# Designing a nanobody against a phage head-to-tail stopper

The target is a head-to-tail stopper protein, or possibly one domain of it, from an unclassified tailed phage of the class Caudoviricetes.

Target sequence: MNVKTKTSKRSEHIEAVRDVRSFDGGTVWADTYPNGLRVTLGDLPPQWSKELSVVDGPLYVVFSYRTPIAWRTHDRIVIPPVKYSATTTRHQNIVKEAWSL

The binder is a nanobody of 118 residues.

Starting sequence: QVQLVQSGGGLVQAGGSLRLSCAASVRLSSLRSVGWYRQAPGKQRELVADIFRSGNIDYADSGKGRFTISRDNAKNTVYLQMNRLKPEDTAVYYCHAILRGGIVGEAWGQGTQVTVSS

The predicted pose of the binder on its target:
């Protein structure tokens, strides 16, 4: 029996991130914002919070819990190399796989 | 747009309990998460607890085991039950919500003072 849990949900999340689609996966989720000032910063370290906050224009942001762990603008992808928890590492790996990084 | 109205708080003796409430002007299911931050004088605002639309909960270490976040979807209200309060818990507590749709990414309540006396 295929249990639609982490593996099948993980594949759905990877597909959503690959397609730059908003989704709600519980503690991993993504949405679009009109600029970086609209994005909650969570536990993002200050250097990355500053980089995100100054984004001037639409962006797609992937979150683990309340923390933006990756974002994509029209011309760049940012995945801060910050370690948080094992769960967040799994979420970061979803994004890396989706964008072949 | 989204308003978060807080109630509860006040002065309590160490070891006591308080329950904070945060009523949203919209259905809780339209929010991605609702939670609580606190800020003590001279300190940075810090997460206390957060409940996601899915029901997943995240607690900060400072209140883990003593604080419980819960919600009542019928009343559009999120609660923070704080037990075994310590003077170190003295702070202004803020309700916080992450919005859907991204136009305004977050909303904050007005803040409520919690003071724990020794």
């Amino acid at each position: 029996m295929n249990v639609k849990t982490k593996t099948s949900k993980r594949s759905e999340h990877i597909e959503a991130v690959r397609d730059v689609r908003s989704f709600d996966g519980g503690t991993v989720w993504a949405d679009t914002y009109p600029n970086g000032l609209r994005v909650t910063l969570g536990d993002l370290p200050p250097q990355w919070s500053k980089e995100l906050s100054v984004v001037d224009g639409p962006l797609y942001v992937v979150f683990s819990y309340r923390t933006p762990i990756a974002w994509r603008t029209h011309d760049r992808i940012v995945i801060p190399p910050v370690k948080y928890s094992a769960t967040t590492t799994r979420h970061q790996n979803i994004v890396k796989e989706a964008w072949s990084l | 747009q989204v308003q978060l109205v807080q109630s509860g708080g006040g002065l309590v003796q160490a070891g006591g309990s308080l329950r904070l409430s945060c009523a949203a002007s919209v259905r809780l299911s339209s929010l991605r998460s609702v939670g609580w931050y606190r800020q003590a004088p001279g300190k940075q605002r810090e997460l206390v607890a957060d409940i996601f639309r899915s029901g997943n909960i995240d607690y900060a270490d400072s209140g883990k085991g003593r604080f419980t976040i819960s919600r009542d979807n019928a009343k559009n209200t999120v609660y923070l039950q704080m037990n075994r309060l310590k003077p170190e818990d003295t702070a202004v507590y803020y309700c916080h919500a992450i919005l859907r749709g991204g136009i305004v990414g977050e909303a904050w309540g007005q803040g409520t003072q919690v003071t724990v006396s020794s």

The site spans target strand residues W29 to Y33 and F63, along with loop residues including S22 to T27, L37, L41, Y65 and R66. Numbering is sequential along each chain and follows no antibody scheme. All structures and binding effects here are computed and would need testing by experiment.

Each variant makes one replacement in the current lead, the best design so far, and is compared with it.

## 1. E106W

E106W, in the binder's CDR3, is predicted to hurt binding greatly. The original glutamate rests against target T40 and hydrogen-bonds to it. With tryptophan, the complex cannot be modelled reliably, so losing that bond and adding bulk are only possible explanations. The starting design remains the lead.

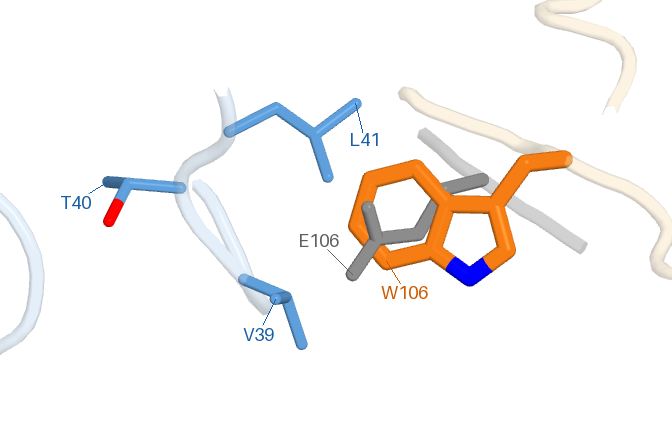
E106W near target V39, T40 and L41, with the old side chain gray, the new one orange and target residues blue. Only one of the repeated predictions is pictured each time, with dashes for its possible hydrogen bonds; the text follows the consensus of the predictions, so the two can differ.

## 2. G102E

G102E, also in CDR3, leaves predicted affinity about the same. Glycine grazes target D31 to P34, and glutamate only brushes T32 to P34. The binder shifts, with its E106 gaining contact with target V39 and its I98 leaving T40. The new side chain appears to find no useful partner and is not retained.

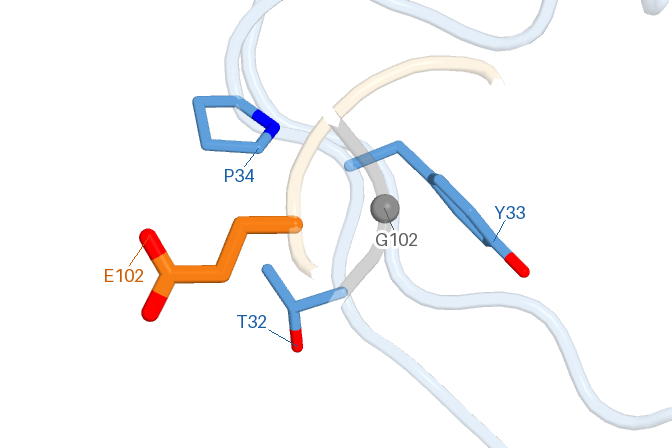
G102E near target T32, Y33 and P34.

## 3. R32L

Predicted binding by the CDR1 variant R32L falls far below that of the current lead. Binder R32 forms salt bridges with target D24 and D31 and lies against W29. Leucine could suit an aromatic neighbor but cannot pair with carboxylates, which may be why no dependable binding mode emerges. Arginine stays.

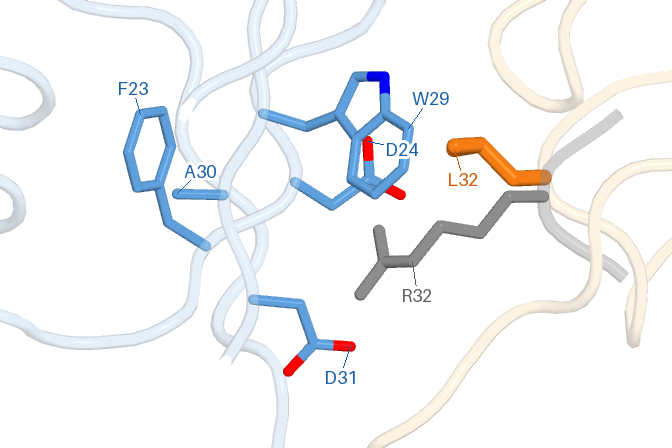
R32L near target D24, W29 and D31.

## 4. R32N

R32N, at the same position, greatly harms modelled binding. Asparagine can donate hydrogen bonds, but it is short and uncharged, and the binder's placement again becomes uncertain. Polarity alone seems unable to replace arginine's links to target D24 and D31. The lead is unchanged.

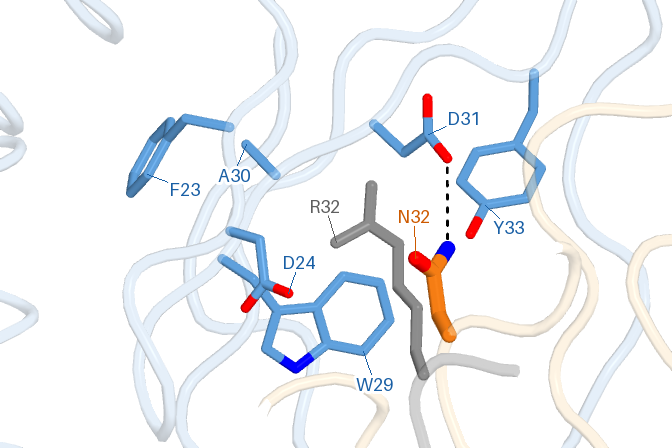
R32N near target F23, D24, W29 and D31.

## 5. R53L

R53L, in CDR2, makes the binder less sticky toward the target in the prediction. Binder R53 forms its own salt bridge with target D24, which leucine cannot supply, and the variant has no trustworthy pose. This suggests that D24 favors positive charge from CDR2 as well as CDR1. R53 is kept.

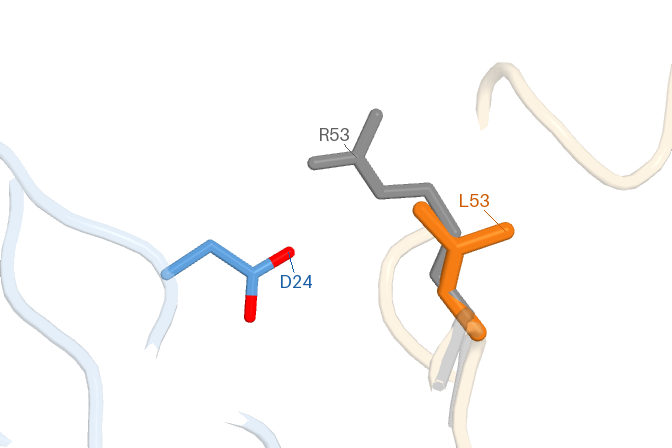
R53L near target D24.

## 6. S54L

The CDR2 variant S54L surpasses the current lead in predicted binding. Serine scarcely reaches target G26, whereas leucine settles against it. Glycine leaves its backbone exposed, and a larger nonpolar side chain can plausibly cover that surface.

Elsewhere, binder R32 gains a hydrogen bond to the target's F23 backbone, E106 meets V39, and I98 loses T40. This variant becomes the lead.

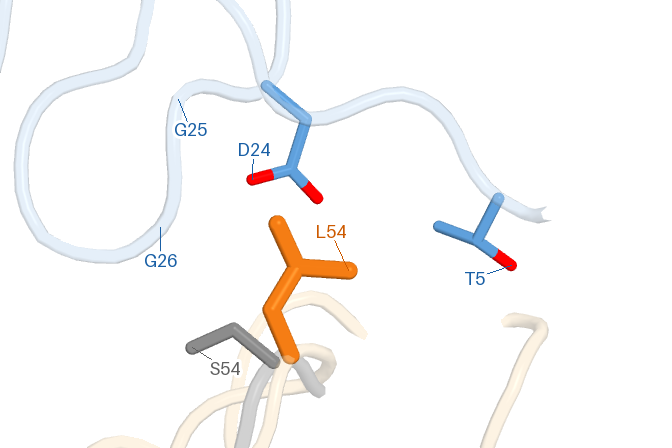
S54L near target D24, G25 and G26.

## 7. D50Y

D50Y, in CDR2, is expected to weaken binding sharply. Binder D50 forms a salt bridge with target R66, which also hydrogen-bonds to binder S33, Y37 and H96. Tyrosine removes the negative charge and may crowd this polar network. No reliable complex is obtained, and aspartate stays.

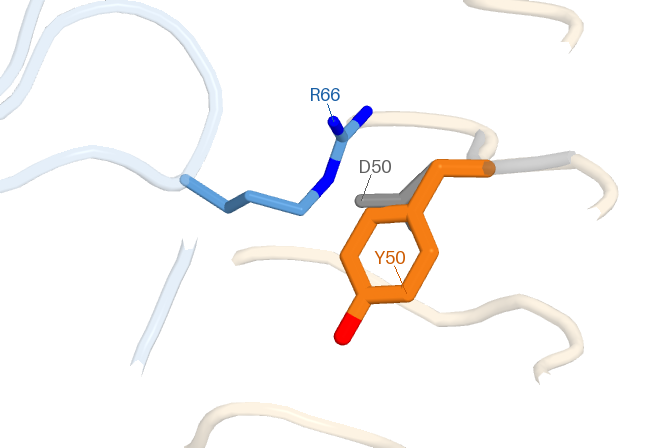
D50Y, laid onto the earlier design's pose, near target R66.

## 8. R53D

R53D leaves the binder with much lower predicted affinity. The CDR2 arginine that pairs with target D24 becomes an acid, and the model finds no convincing arrangement. The loss exceeds that with leucine, although the lead has since changed, and would fit repulsion between like charges. The replacement is dropped.

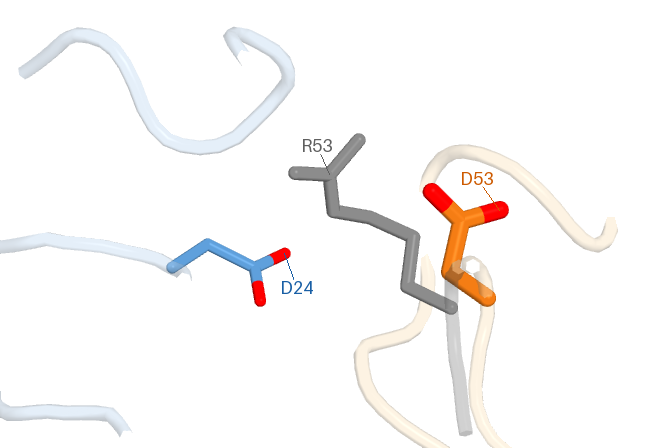
R53D near target D24.

## 9. L31F

Computed binding by the CDR1 variant L31F exceeds that of the current lead. Neither leucine nor phenylalanine makes lasting contact with the target. Binder I98 regains target T40 while E106 loses V39, but this exchange does not clearly explain the gain. The ring might help position the loop carrying binder R32. The lead now contains L31F/S54L.

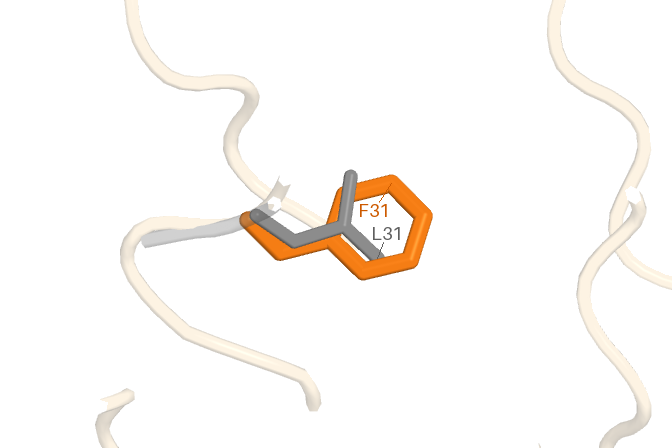
L31F, with no target residue close enough to be drawn.

## 10. L54S

L54S, which restores the original CDR2 serine, is predicted to hurt binding severely. Close contact with target G26 fades to a light touch, and binder R32 loses its hydrogen bonds to the backbone of target F23 and A30. Together with variant 6, this suggests that leucine both covers the target loop and helps seat R32. L54 is retained.

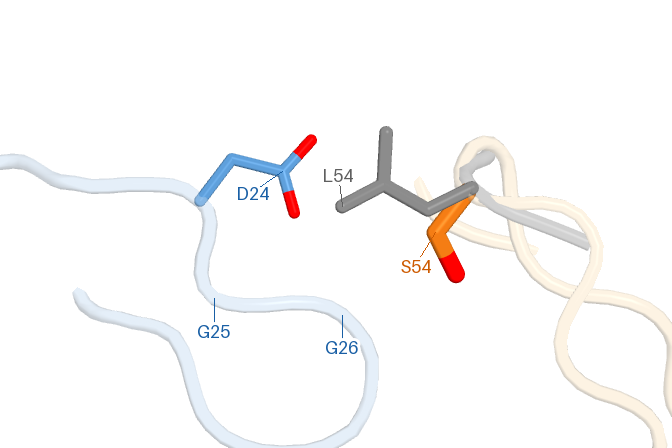
L54S near target D24, G25 and G26.

## 11. R32K

R32K, in CDR1, lowers the binder's modelled affinity. Lysine still lies against target W29, but the salt bridges to D24 and D31 and the backbone bonds to F23 and A30 disappear. Binder E106 also gains target V39 as I98 leaves T40.

Keeping the charge costs less than leucine or asparagine did in the starting design. Even so, arginine's broad guanidinium group seems needed to reach several partners at once, and it stays.

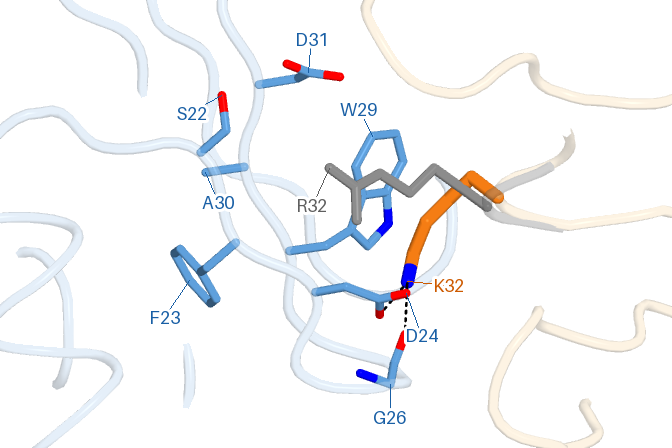
R32K near target F23, D24, W29, A30 and D31.

## 12. E106W

E106W, now made in the L31F/S54L background, outperforms the current lead in predicted binding. Glutamate's hydrogen bond to target T40 gives way to tryptophan contacts with L37, L41 and F63, a hydrophobic patch well suited to an indole ring. Binder V104 also meets target Y33, H96 gains a backbone hydrogen bond with R66, and I98 loses T40.

The same replacement fared very poorly in variant 1. The intervening changes may seat the binder so that tryptophan can reach the patch, though their roles in this reversal are not separated. The lead becomes L31F/S54L/E106W.

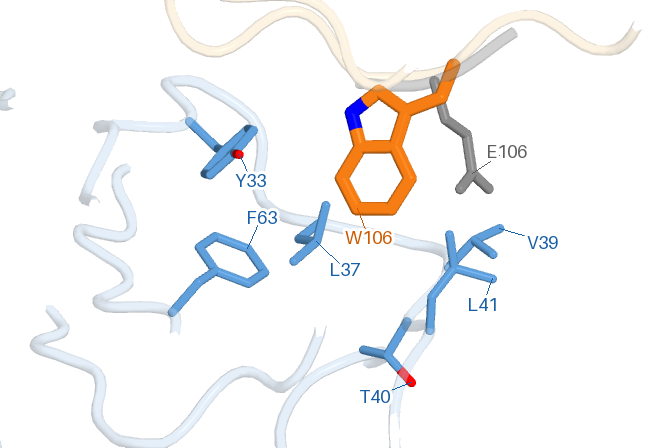
E106W near target Y33, L37, T40, L41 and F63.

## 13. G102D

G102D, in CDR3, is predicted to do major damage to binding. Glycine only skims target D31 to P34, yet aspartate leaves the pose unresolved. Repulsion from D31 is conceivable, but glutamate was tolerated in the starting design, so charge alone is not a sufficient explanation. Glycine stays.

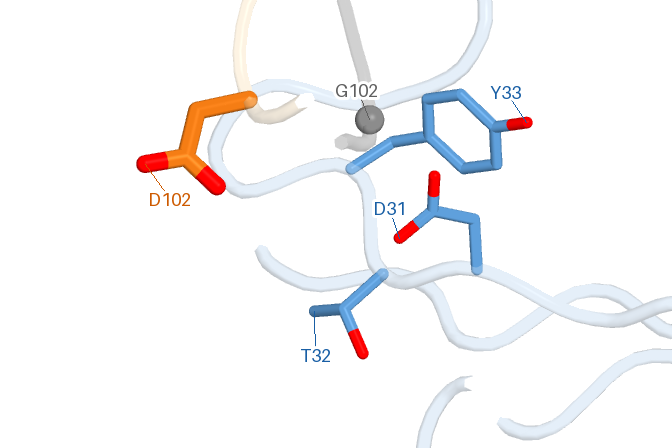
G102D near target D31, T32 and Y33.

## 14. N56D

N56D, in CDR2, raises the binder's expected affinity. Asparagine touches target G26 and T27, while the similarly sized aspartate keeps only T27. No new salt bridge appears, and the contacts do not account for the improvement. The replacement joins the lead.

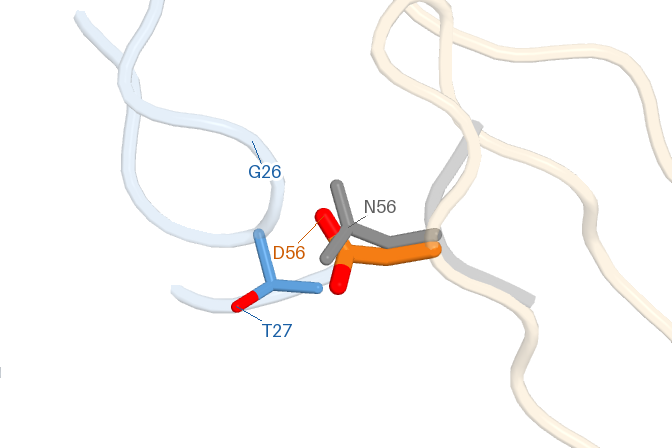
N56D near target G26 and T27.

## 15. G102S

The CDR3 variant G102S trails the current lead in computed binding. Serine makes the same faint contact with target D31 to P34 as glycine. Elsewhere, binder W106 gains target V39 and L54 loses D24, hinting at a small repositioning, though the cause of the decline is unclear. No replacement tried here improves on glycine, which is kept.

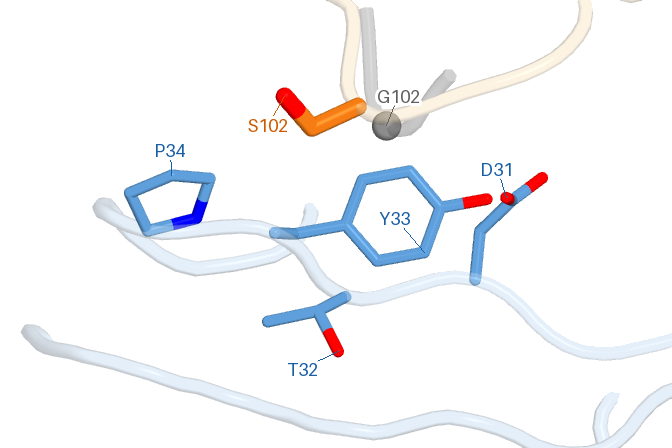
G102S near target D31, T32, Y33 and P34.

## 16. I98M

I98M, in CDR3, greatly reduces predicted binding. Methionine touches target W29 and R66, as isoleucine does, but R66 loses its hydrogen bonds to binder S33 and Y37, along with its packing against Y37. A new salt bridge from binder D58 to R66 apparently fails to compensate. Branched isoleucine may hold R66 in place better than flexible methionine, and it stays.

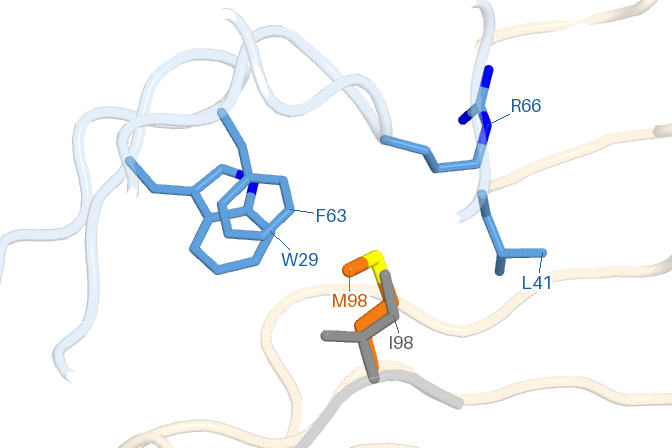
I98M near target W29, L41, F63 and R66.

## What the target wants from a binder

The best design is L31F/S54L/N56D/E106W. It is predicted to bind far better than the starting nanobody, with a confidently modelled interface.

Final sequence: QVQLVQSGGGLVQAGGSLRLSCAASVRLSSFRSVGWYRQAPGKQRELVADIFRLGDIDYADSGKGRFTISRDNAKNTVYLQMNRLKPEDTAVYYCHAILRGGIVGWAWGQGTQVTVSS

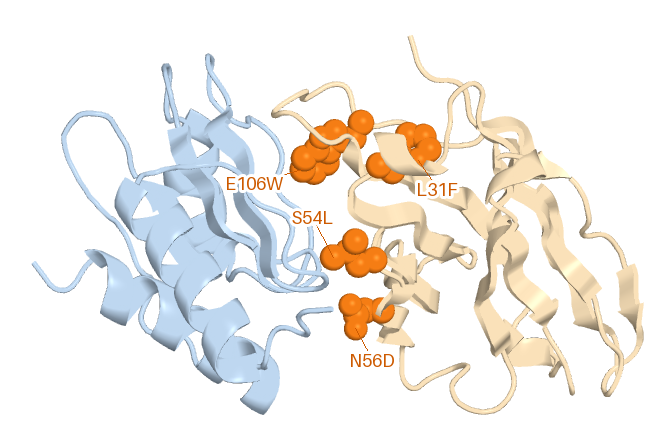
The final complex, with the target pale blue, the binder pale orange and side chains that differ from the start as orange spheres.

The predictions favor binder arginines at 32 and 53 facing the target's acidic residues, with R32 reaching D24, D31 and nearby backbone. Target R66 favors a negative partner at binder 50 and isoleucine at 98, within a network of hydrogen bonds from binder S33, Y37 and H96, which were not themselves varied.

Nonpolar contacts extend this core. Binder L54 covers target D24 and G26, while W106 lies against Y33, L37, L41 and F63, a benefit seen only with binder F31 and L54 already present. F31 and D56 are also favored, for reasons the contacts leave open.

The predictions argue against replacing either arginine, even with lysine at 32, and against tyrosine at 50, serine at 54, methionine at 98, and aspartate or serine at 102.